# Side-chain replacements in a minibinder against Nob1

The surface of endoribonuclease Nob1 from Candidatus Lokiarchaeota covered by this binder ran from a hydrophobic patch on helices and loops to a group of strands and a basic tail at the C-terminus. The binder was a 66-residue, two-helix protein rich in acidic side chains.

Target sequence: MTAQKNKDRRSFPEENQILVLDTNIFLLGIDFNVIKGELYTVPGILDEIRVERYREKNRNILIRIEFALNSNKLALRRPEKEYIEIVKVKAKKTGDLKALSQTDLELIALTLELDITTNKDAILYTNDYSMENVCSELNIEFSPLGKKGIQKKIHYEVYCPYCQEVHDPEDLGQKCEKCGSKLKRRPKR

Starting binder: QSEEEEEEEYDELLDEALEVMAELNELAEETGDPEEAAFYRAQADSIYDNMMEIQEFLDERERARQ

Here is the predicted structure of the unmutated complex.
């Protein structure tokens, strides 16, 4: 029996799935090498990462991407033009077109193309609401990230970047009494 | 100027990372499948490590300028 295509986004990556990865997935440091399934992105992602902020730190990200491409864990593919046009029409109707870059349109289009032309489920991994909104209108599956209704508890700590002392969260933006450095945030487990 | 732009851009990336980490941890708690929970937590840990590396780099660069 054919499996029903499903907008249920509680997907755990599986071997028979296609995942299309957005720029932010790479920049956030998601470990895509352990994700099962076929991984794709578009050529424009590399250009965005090469010119993106924190270029010096992005060198490690680019090395990981190059390794994944050379081992065929990740593939670059440009969507056919007809799918880009379908996405543009839909995004215009939803009011999202101006919020989406050319790379964003290509990622959605590639996901649509792979979902239609293969017998596998294609899923777009993004946390961008505009991309997710267009995917929803096209009945394309997208990652659980950025889902409305998921209860979030944000965990960060405030610290001095010079002496590493942890401070009261209310002190964010003030200066460390010992060092004079402006207090910053960092992730907390 | 470019340092101010970098700091603002890092704050935006940090905001995004904190939100995604929170979503991944919530998904880990909601699932009844231990393998799915471990996957979500591992991804949140990967994001944490990446952000701490960036933060350390930026902090070291700032200290070197003083």
């Amino acid at each position: 029996m054919t499996a029903q295509k499903n907008k249920d986004r509680r997907s755990f990556p599986e071997e028979n799935q296609i995942l299309v990865l957005d720029t932010n997935i790479f920049l956030l440091g998601i470990d895509f090498n352990v994700i099962k399934g076929e991984l794709y992105t578009v050529p424009g992602i590399l250009d965005e990462i090469r010119v993106e902020r924190y270029r010096e730190k992005n060198r490690n990200i680019l090395i990981r991407i190059e390794f994944a491409l050379n081992s065929n864990k990740l593939a670059l593919r440009r969507p056919e033009k007809e799918y880009i046009e379908i996405v543009k029409v839909k995004a215009k109707k939803t009011g999202d077109l101006k919020a989406l870059s050319q790379t964003d349109l290509e990622l959605i289009a590639l996901t649509l193309e792979l979902d239609i032309t293969t017998n596998k489920d294609a899923i777009l991994y993004t946390n961008d609401y505009s991309m997710e909104n267009v995917c929803s209108e096209l009945n394309i599956e997208f990652s659980p990230l950025g889902k409305k209704g998921i209860q979030k508890k944000i965990h960060y700590e405030v610290y001095c970047p010079y002496c590493q002392e942890v401070h009261d969260p209310e002190d964010l933006g003030q200066k460390c009494e010992k060092c004079g450095s402006k207090l910053k945030r960092r992730p907390k487990r | 100027q470019s340092e101010e732009e970098e700091e603002e851009e890092y704050d935006e990336l940090l905001d995004e990372a904190l939100e995604v980490m929170a979503e991944l941890n919530e998904l880990a708690e909601e699932t009844g499948d231990p393998e799915e929970a471990a996957f979500y937590r591992a991804q949140a840990d990967s994001i944490y490590d990446n952000m701490m590396e960036i933060q350390e780099f930026l902090d070291e660069r700032e200290r070197a300028r003083q």

All structures were computed, and every outcome reflects a prediction rather than a measured affinity. Each step replaced binder residues in the current lead, meaning the best design up to that point, and was compared with it.

## Step 1: Leu24Pro

Leu24, in the first helix, rested against target Leu145. With proline there, predicted affinity was lower. The variant could not be placed reliably on the target, plausibly because proline, lacking a backbone amide hydrogen, disrupted the helix.

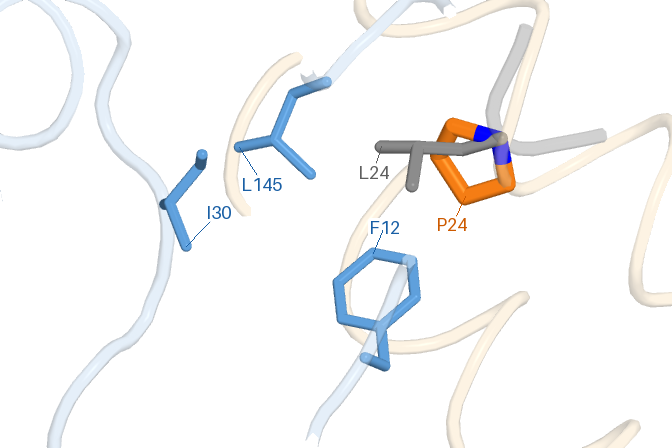
Leu24Pro is shown with the old side chain in gray, the new one in orange, and target Phe12, Ile30 and Leu145 in blue. The close-ups each come from a single predicted structure, whose polar contacts are dashed; only those that persist from model to model count as bonds in the text.

## Step 2: Leu27Lys, Glu35Met and Asp59Glu

Leu27 touched target Pro144. In the second helix, Glu35 grazed target Phe12, while Asp59 engaged target Tyr159, Pro161 and Lys184. Predicted affinity was essentially unchanged, so the current lead stayed. Lys27 met target Ser11, Met35 found no lasting partner, and Glu59 kept the aspartate's contacts except its salt bridge to Lys184. Gains and losses may have balanced.

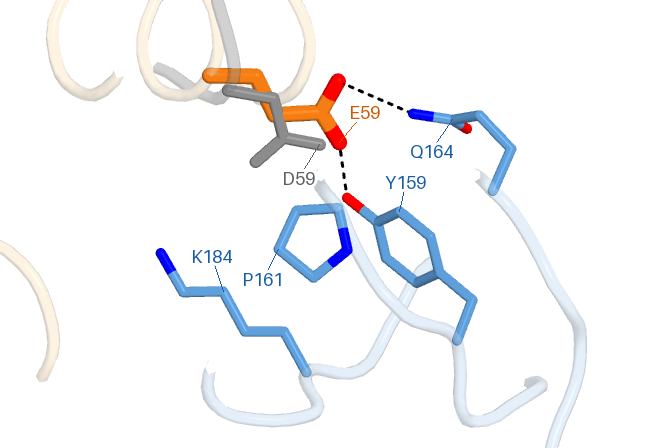
Asp59Glu is shown with target Tyr159, Pro161 and Lys184.

## Step 3: Ile54Thr

Ile54, in the second helix, lay against target Lys57. Threonine gave higher predicted affinity and was carried forward. It touched the same lysine, so the contacts did not explain the gain, although a smaller, polar side chain may better suit a charged neighbor.

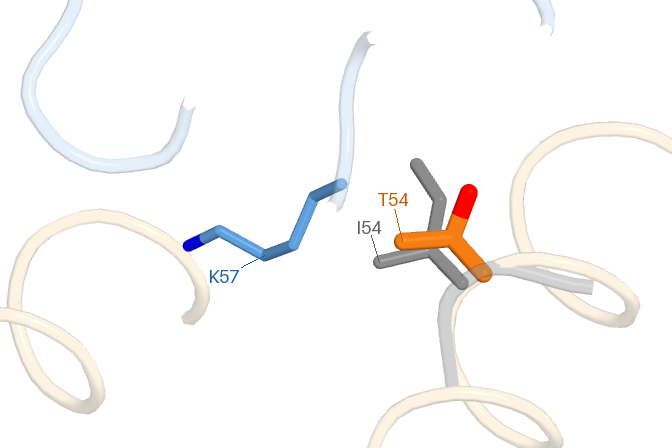
Ile54Thr is shown beside target Lys57.

## Step 4: Glu16Gln, Glu23Gly and Tyr48Phe

Glu16 hydrogen-bonded to target Asn24 and Asn127, Glu23 contacted target Gly146 and Lys152, and Tyr48 lay along the target's tail, Pro187 to Arg189. These replacements left predicted affinity about level and were not kept. Gln16 still bonded to Asn24, Gly23 made only glancing contact, and Phe48 covered the same tail residues. The glutamate at binder position 23 thus seemed dispensable here.

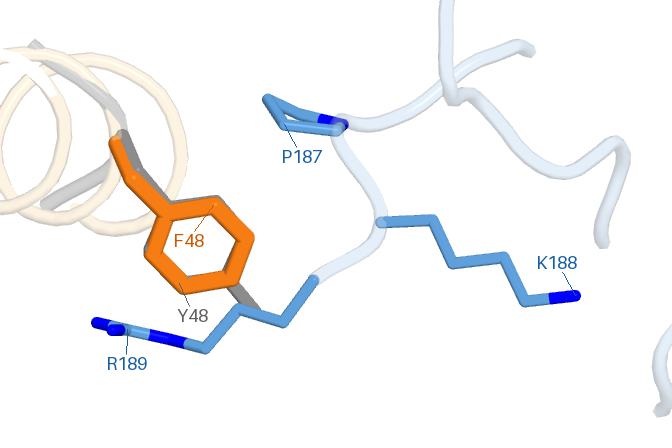
Tyr48Phe is shown with target Pro187, Lys188 and Arg189.

## Step 5: Glu16Gln, Met21Ile and Ala42Ile

Glu16 bonded to target Asn24 and Asn127, Met21 touched target Pro187, and Ala42 had no stable partner. Predicted affinity rose, and all three replacements entered the current lead. Ile42 reached target Val34, while Gln16 and Ile21 made little contact in this model. Added hydrophobic packing at position 42 was a plausible cause, but no variant isolated it.

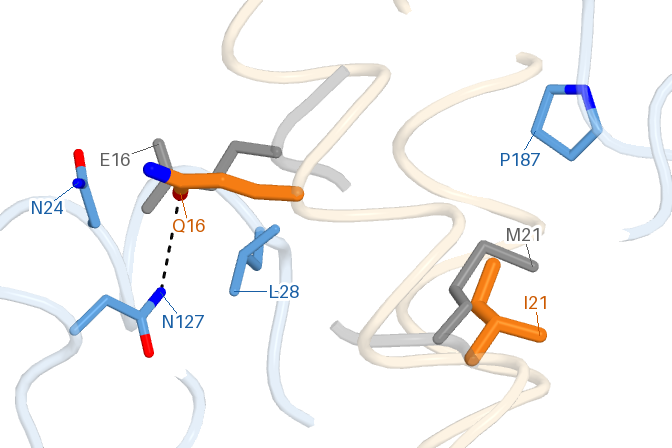
Glu16Gln and Met21Ile are shown with target Asn24, Leu28, Asn127 and Pro187.

## Step 6: Leu58Gln

Leu58, a helical turn beyond binder Thr54, also leaned on target Lys57. Glutamine lowered predicted affinity. The contact persisted, so any explanation was tentative, but leucine may have better matched the hydrocarbon stem of the lysine.

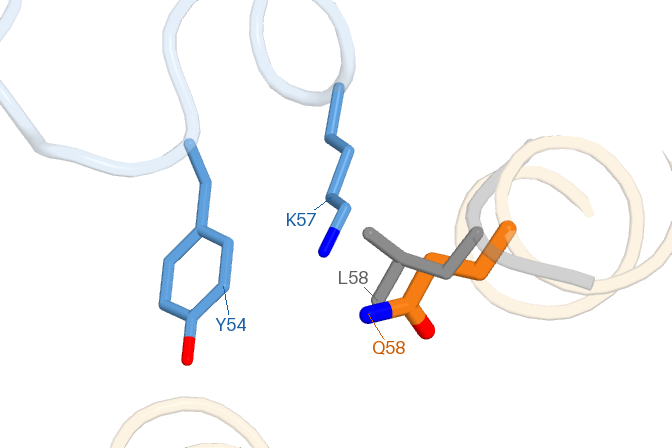
Leu58Gln is shown with target Tyr54 and Lys57.

## Step 7: Leu24Phe and Asp33Ser

In the current lead, neither Leu24 nor Asp33, in the loop between the helices, touched the target consistently. Predicted affinity was higher with the pair, and both were kept. Phe24 reached target Leu145, while Ser33 remained unengaged. The larger ring may have filled a gap, though removing the loop's charge could also have mattered.

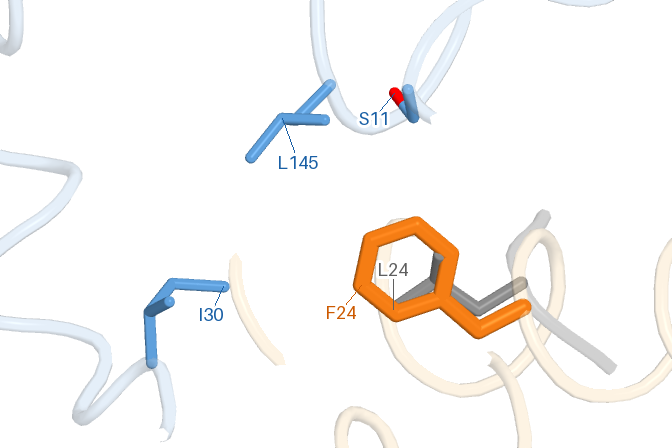
Leu24Phe is shown with target Ser11, Ile30 and Leu145.

## Step 8: Tyr48Phe

Tyr48 still lay along target Pro187, Lys188 and Arg189. Replacing it alone made no appreciable difference to predicted affinity, and tyrosine stayed. Phenylalanine touched the same residues, suggesting that the ring supplied the packing and the hydroxyl added little.

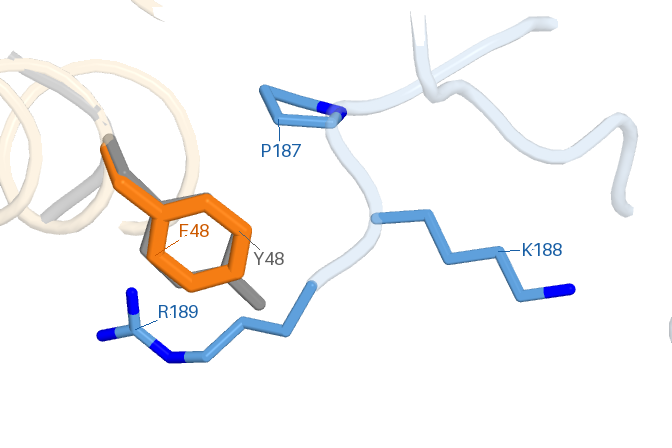
Tyr48Phe is shown beside target Pro187 through Arg189.

## Step 9: Ser46Arg

Ser46, midway along the second helix, hydrogen-bonded to target Arg64 and the backbone of target Gly29, and touched target Asp31. Predicted affinity fell sharply with arginine. Arg46 formed a salt bridge to Asp31 but lost the serine's hydrogen bonds, and binder Ile42 and Gln43 each lost some packing. The site probably had too little room for a long side chain, even one of complementary charge.

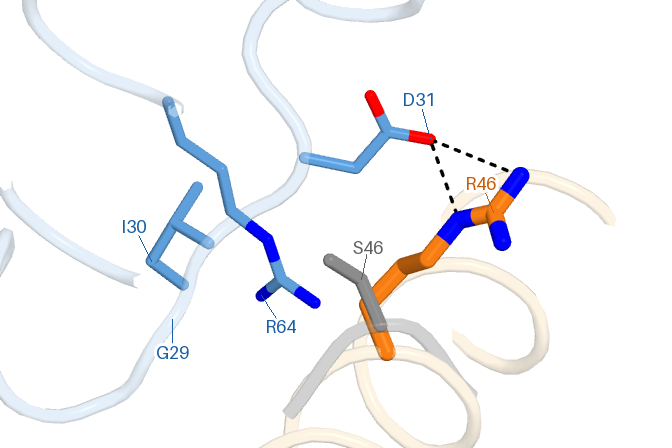
Ser46Arg is shown with target Gly29, Asp31 and Arg64.

## Step 10: Gln1Asp and Tyr40Lys

The terminal Gln1 had no persistent contact, and Tyr40 only brushed the target's Arg10–Phe12 loop. Predicted affinity stayed about the same, and neither replacement was adopted. Asp1 remained free, Lys40 touched target Ser11, and binder Phe24 shifted from target Leu145 to Phe12. Both replaced positions appeared peripheral.

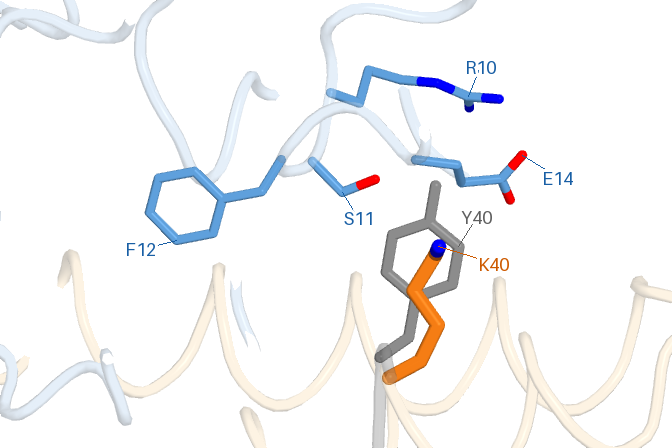
Tyr40Lys is shown with target Arg10, Ser11 and Phe12.

## Step 11: Glu7Asp

Glu7, early in the first helix, just reached target Lys182. Aspartate gave similar predicted affinity and was not retained. The shorter side chain lost that marginal contact, which had presumably contributed little.

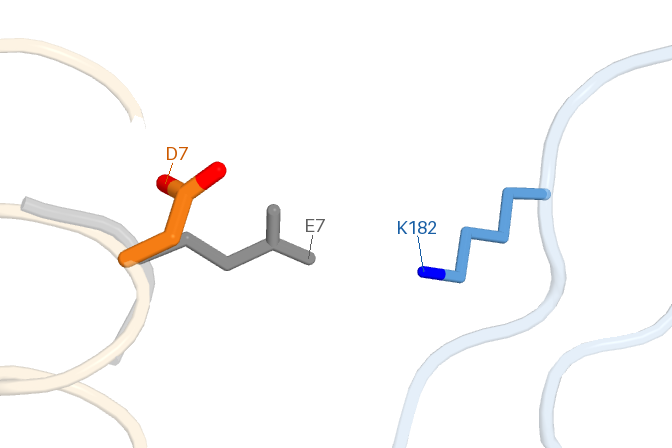
Glu7Asp is shown with target Lys182.

## Step 12: Glu6Met and Leu18Phe

Glu6 touched target Tyr54 and formed a salt bridge with target Lys57, while Leu18 sat among target Ile154, Tyr156 and Pro187. Together the replacements reduced predicted affinity. Met6 kept the tyrosine contact but could not form the bridge. Phe18 left Ile154 and added target His155, Arg185 and Arg186. Either the lost charge pair or a poorly fitting ring could have been responsible.

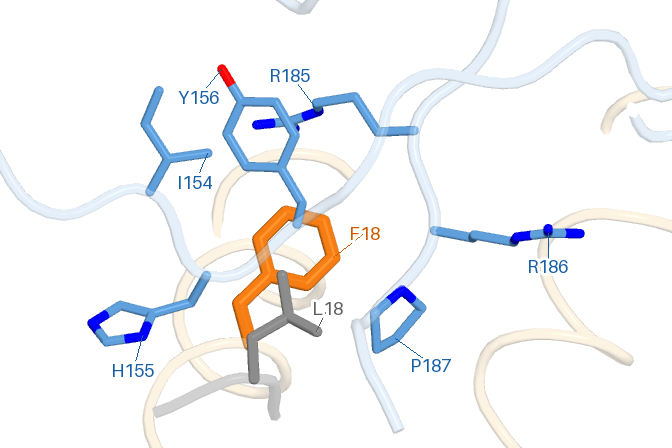
Leu18Phe is shown with target Ile154 through Tyr156 and Arg185 through Pro187.

## Step 13: Glu23Asn, Leu27Met and Gln43Leu

Glu23 touched target Lys152, and Leu27 grazed target Arg10. Gln43 lay on target Ile30 and Asp31, hydrogen-bonding to the latter's backbone. The variant had lower predicted affinity. Asn23 moved to target Gly146 and Lys147, Met27 met target Ser11, and Leu43 made only faint contact. Leucine's inability to form that hydrogen bond was a likely cause, though it was not tested separately.

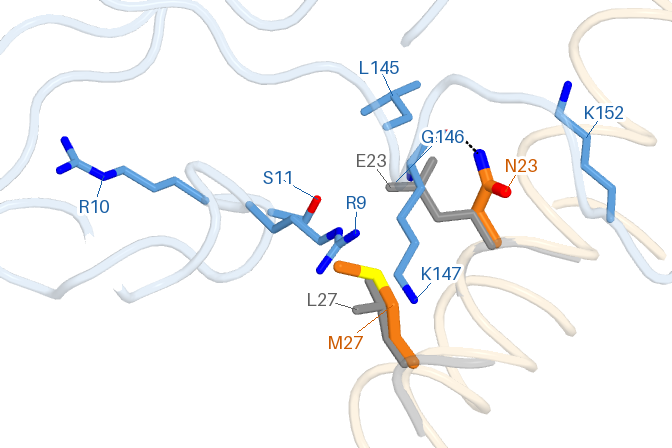
Glu23Asn and Leu27Met are shown with target Arg10, Ser11, Gly146, Lys147 and Lys152.

## Step 14: Glu36Ser, Phe39Trp and Gln55Glu

Along the second helix, Glu36 touched target Phe12, Phe39 covered target Phe12, Pro13, Val34 and Ile35, and Gln55 both packed against and hydrogen-bonded to target Tyr159. Predicted affinity dropped. Ser36 nearly lost contact, Trp39 left Pro13 but bonded to the Val34 backbone, and Glu55 gained a salt bridge to target Lys184 while losing its packing on Tyr159. Nearby, binder Ile42 and Ser46 no longer rested on target Asp31, perhaps because of the tryptophan's bulk, although the replacements could not be separated.

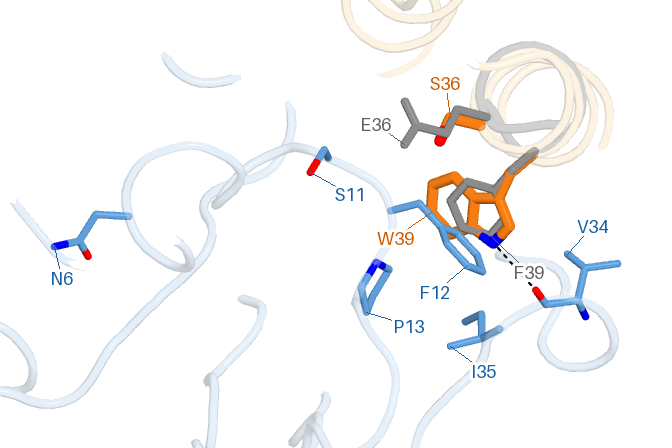
Phe39Trp and Glu36Ser are shown with target Phe12, Pro13, Val34 and Ile35.

## Step 15: Phe39Val

Phe39 spanned target Phe12, Pro13, Val34 and Ile35. Valine raised predicted affinity and joined the current lead. It touched only Val34, but binder Phe24 moved from target Leu145 to Phe12, and binder Glu26 gained a salt bridge to target Arg10. Removing bulk may have let the target's N-terminal loop settle against the first helix.

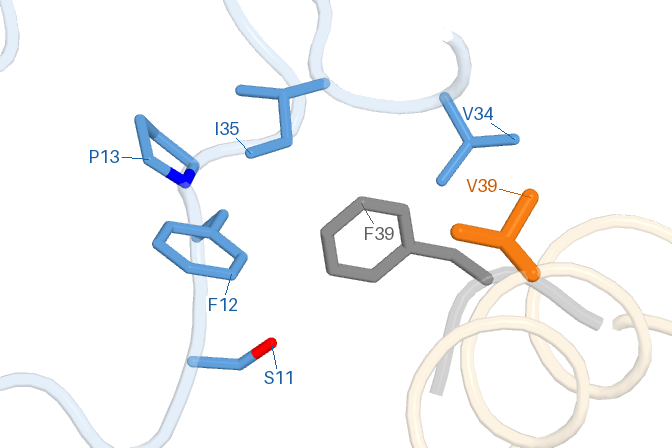
Phe39Val is shown with target Phe12, Pro13, Val34 and Ile35.

## Step 16: Leu13Pro and Arg63Lys

Leu13, in the first helix, nestled against target Leu27 and Leu28. Arg63, late in the second, touched target Tyr162 and bonded to the backbone of target Pro161. Predicted affinity was far lower after these replacements. Pro13 had no stable contact, and binder Glu6, Glu9 and Asp11 lost polar interactions, whereas Lys63 stayed on Tyr162 and bonded to its backbone. Helix distortion by proline was the likelier cause, though neither replacement was tried alone.

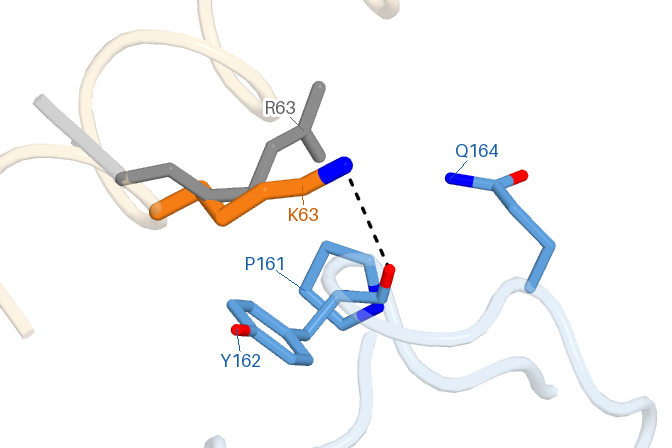
Arg63Lys is shown with target Pro161, Tyr162 and Gln164.

## The resulting design

The best design carried Glu16Gln, Met21Ile, Leu24Phe, Asp33Ser, Phe39Val, Ala42Ile and Ile54Thr. Its predicted affinity was far higher than the starting binder's, and its interface was modelled with confidence.

Final binder: QSEEEEEEEYDELLDQALEVIAEFNELAEETGSPEEAAVYRIQADSIYDNMMETQEFLDERERARQ

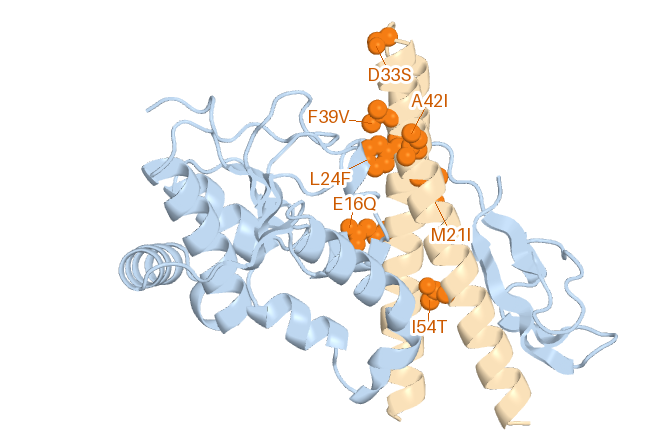
The final complex is shown with the target in pale blue, the binder in pale orange and the side chains that differ from the start as orange spheres.

## What the predictions favored

At the center, the predictions favored compact or neutral polar side chains that bonded to the target's backbone: binder Ser46 to Gly29 and, less certainly, binder Gln43 to Asp31. Binder Asn50, never varied, bonded similarly to target Leu27 and Leu28. Around them, binder Leu13, Ile42 and Ile47 supplied aliphatic packing on the patch from target Leu27 to Val34.

Single replacements supported a small hydrophobic residue at binder position 39, threonine over isoleucine at 54, and leucine over glutamine at 58. The evidence for an aromatic ring at 24 and isoleucine at 42 came only from combined replacements.

On the C-terminal side, the models placed binder Leu14, Leu18 and a ring at position 48, either tyrosine or phenylalanine, around target Pro187. Binder acids paired with the surrounding basic residues: Asp11 and Asp15 with target Arg185, Asp45 and Asp49 with target Arg189, and Asp59 and Glu62 with target Lys184.

The predictions argued against proline in the first helix, a long side chain at binder position 46, and bulky rings at 39 and possibly 18. They also disfavored trading the central hydrogen bonds for a new salt bridge.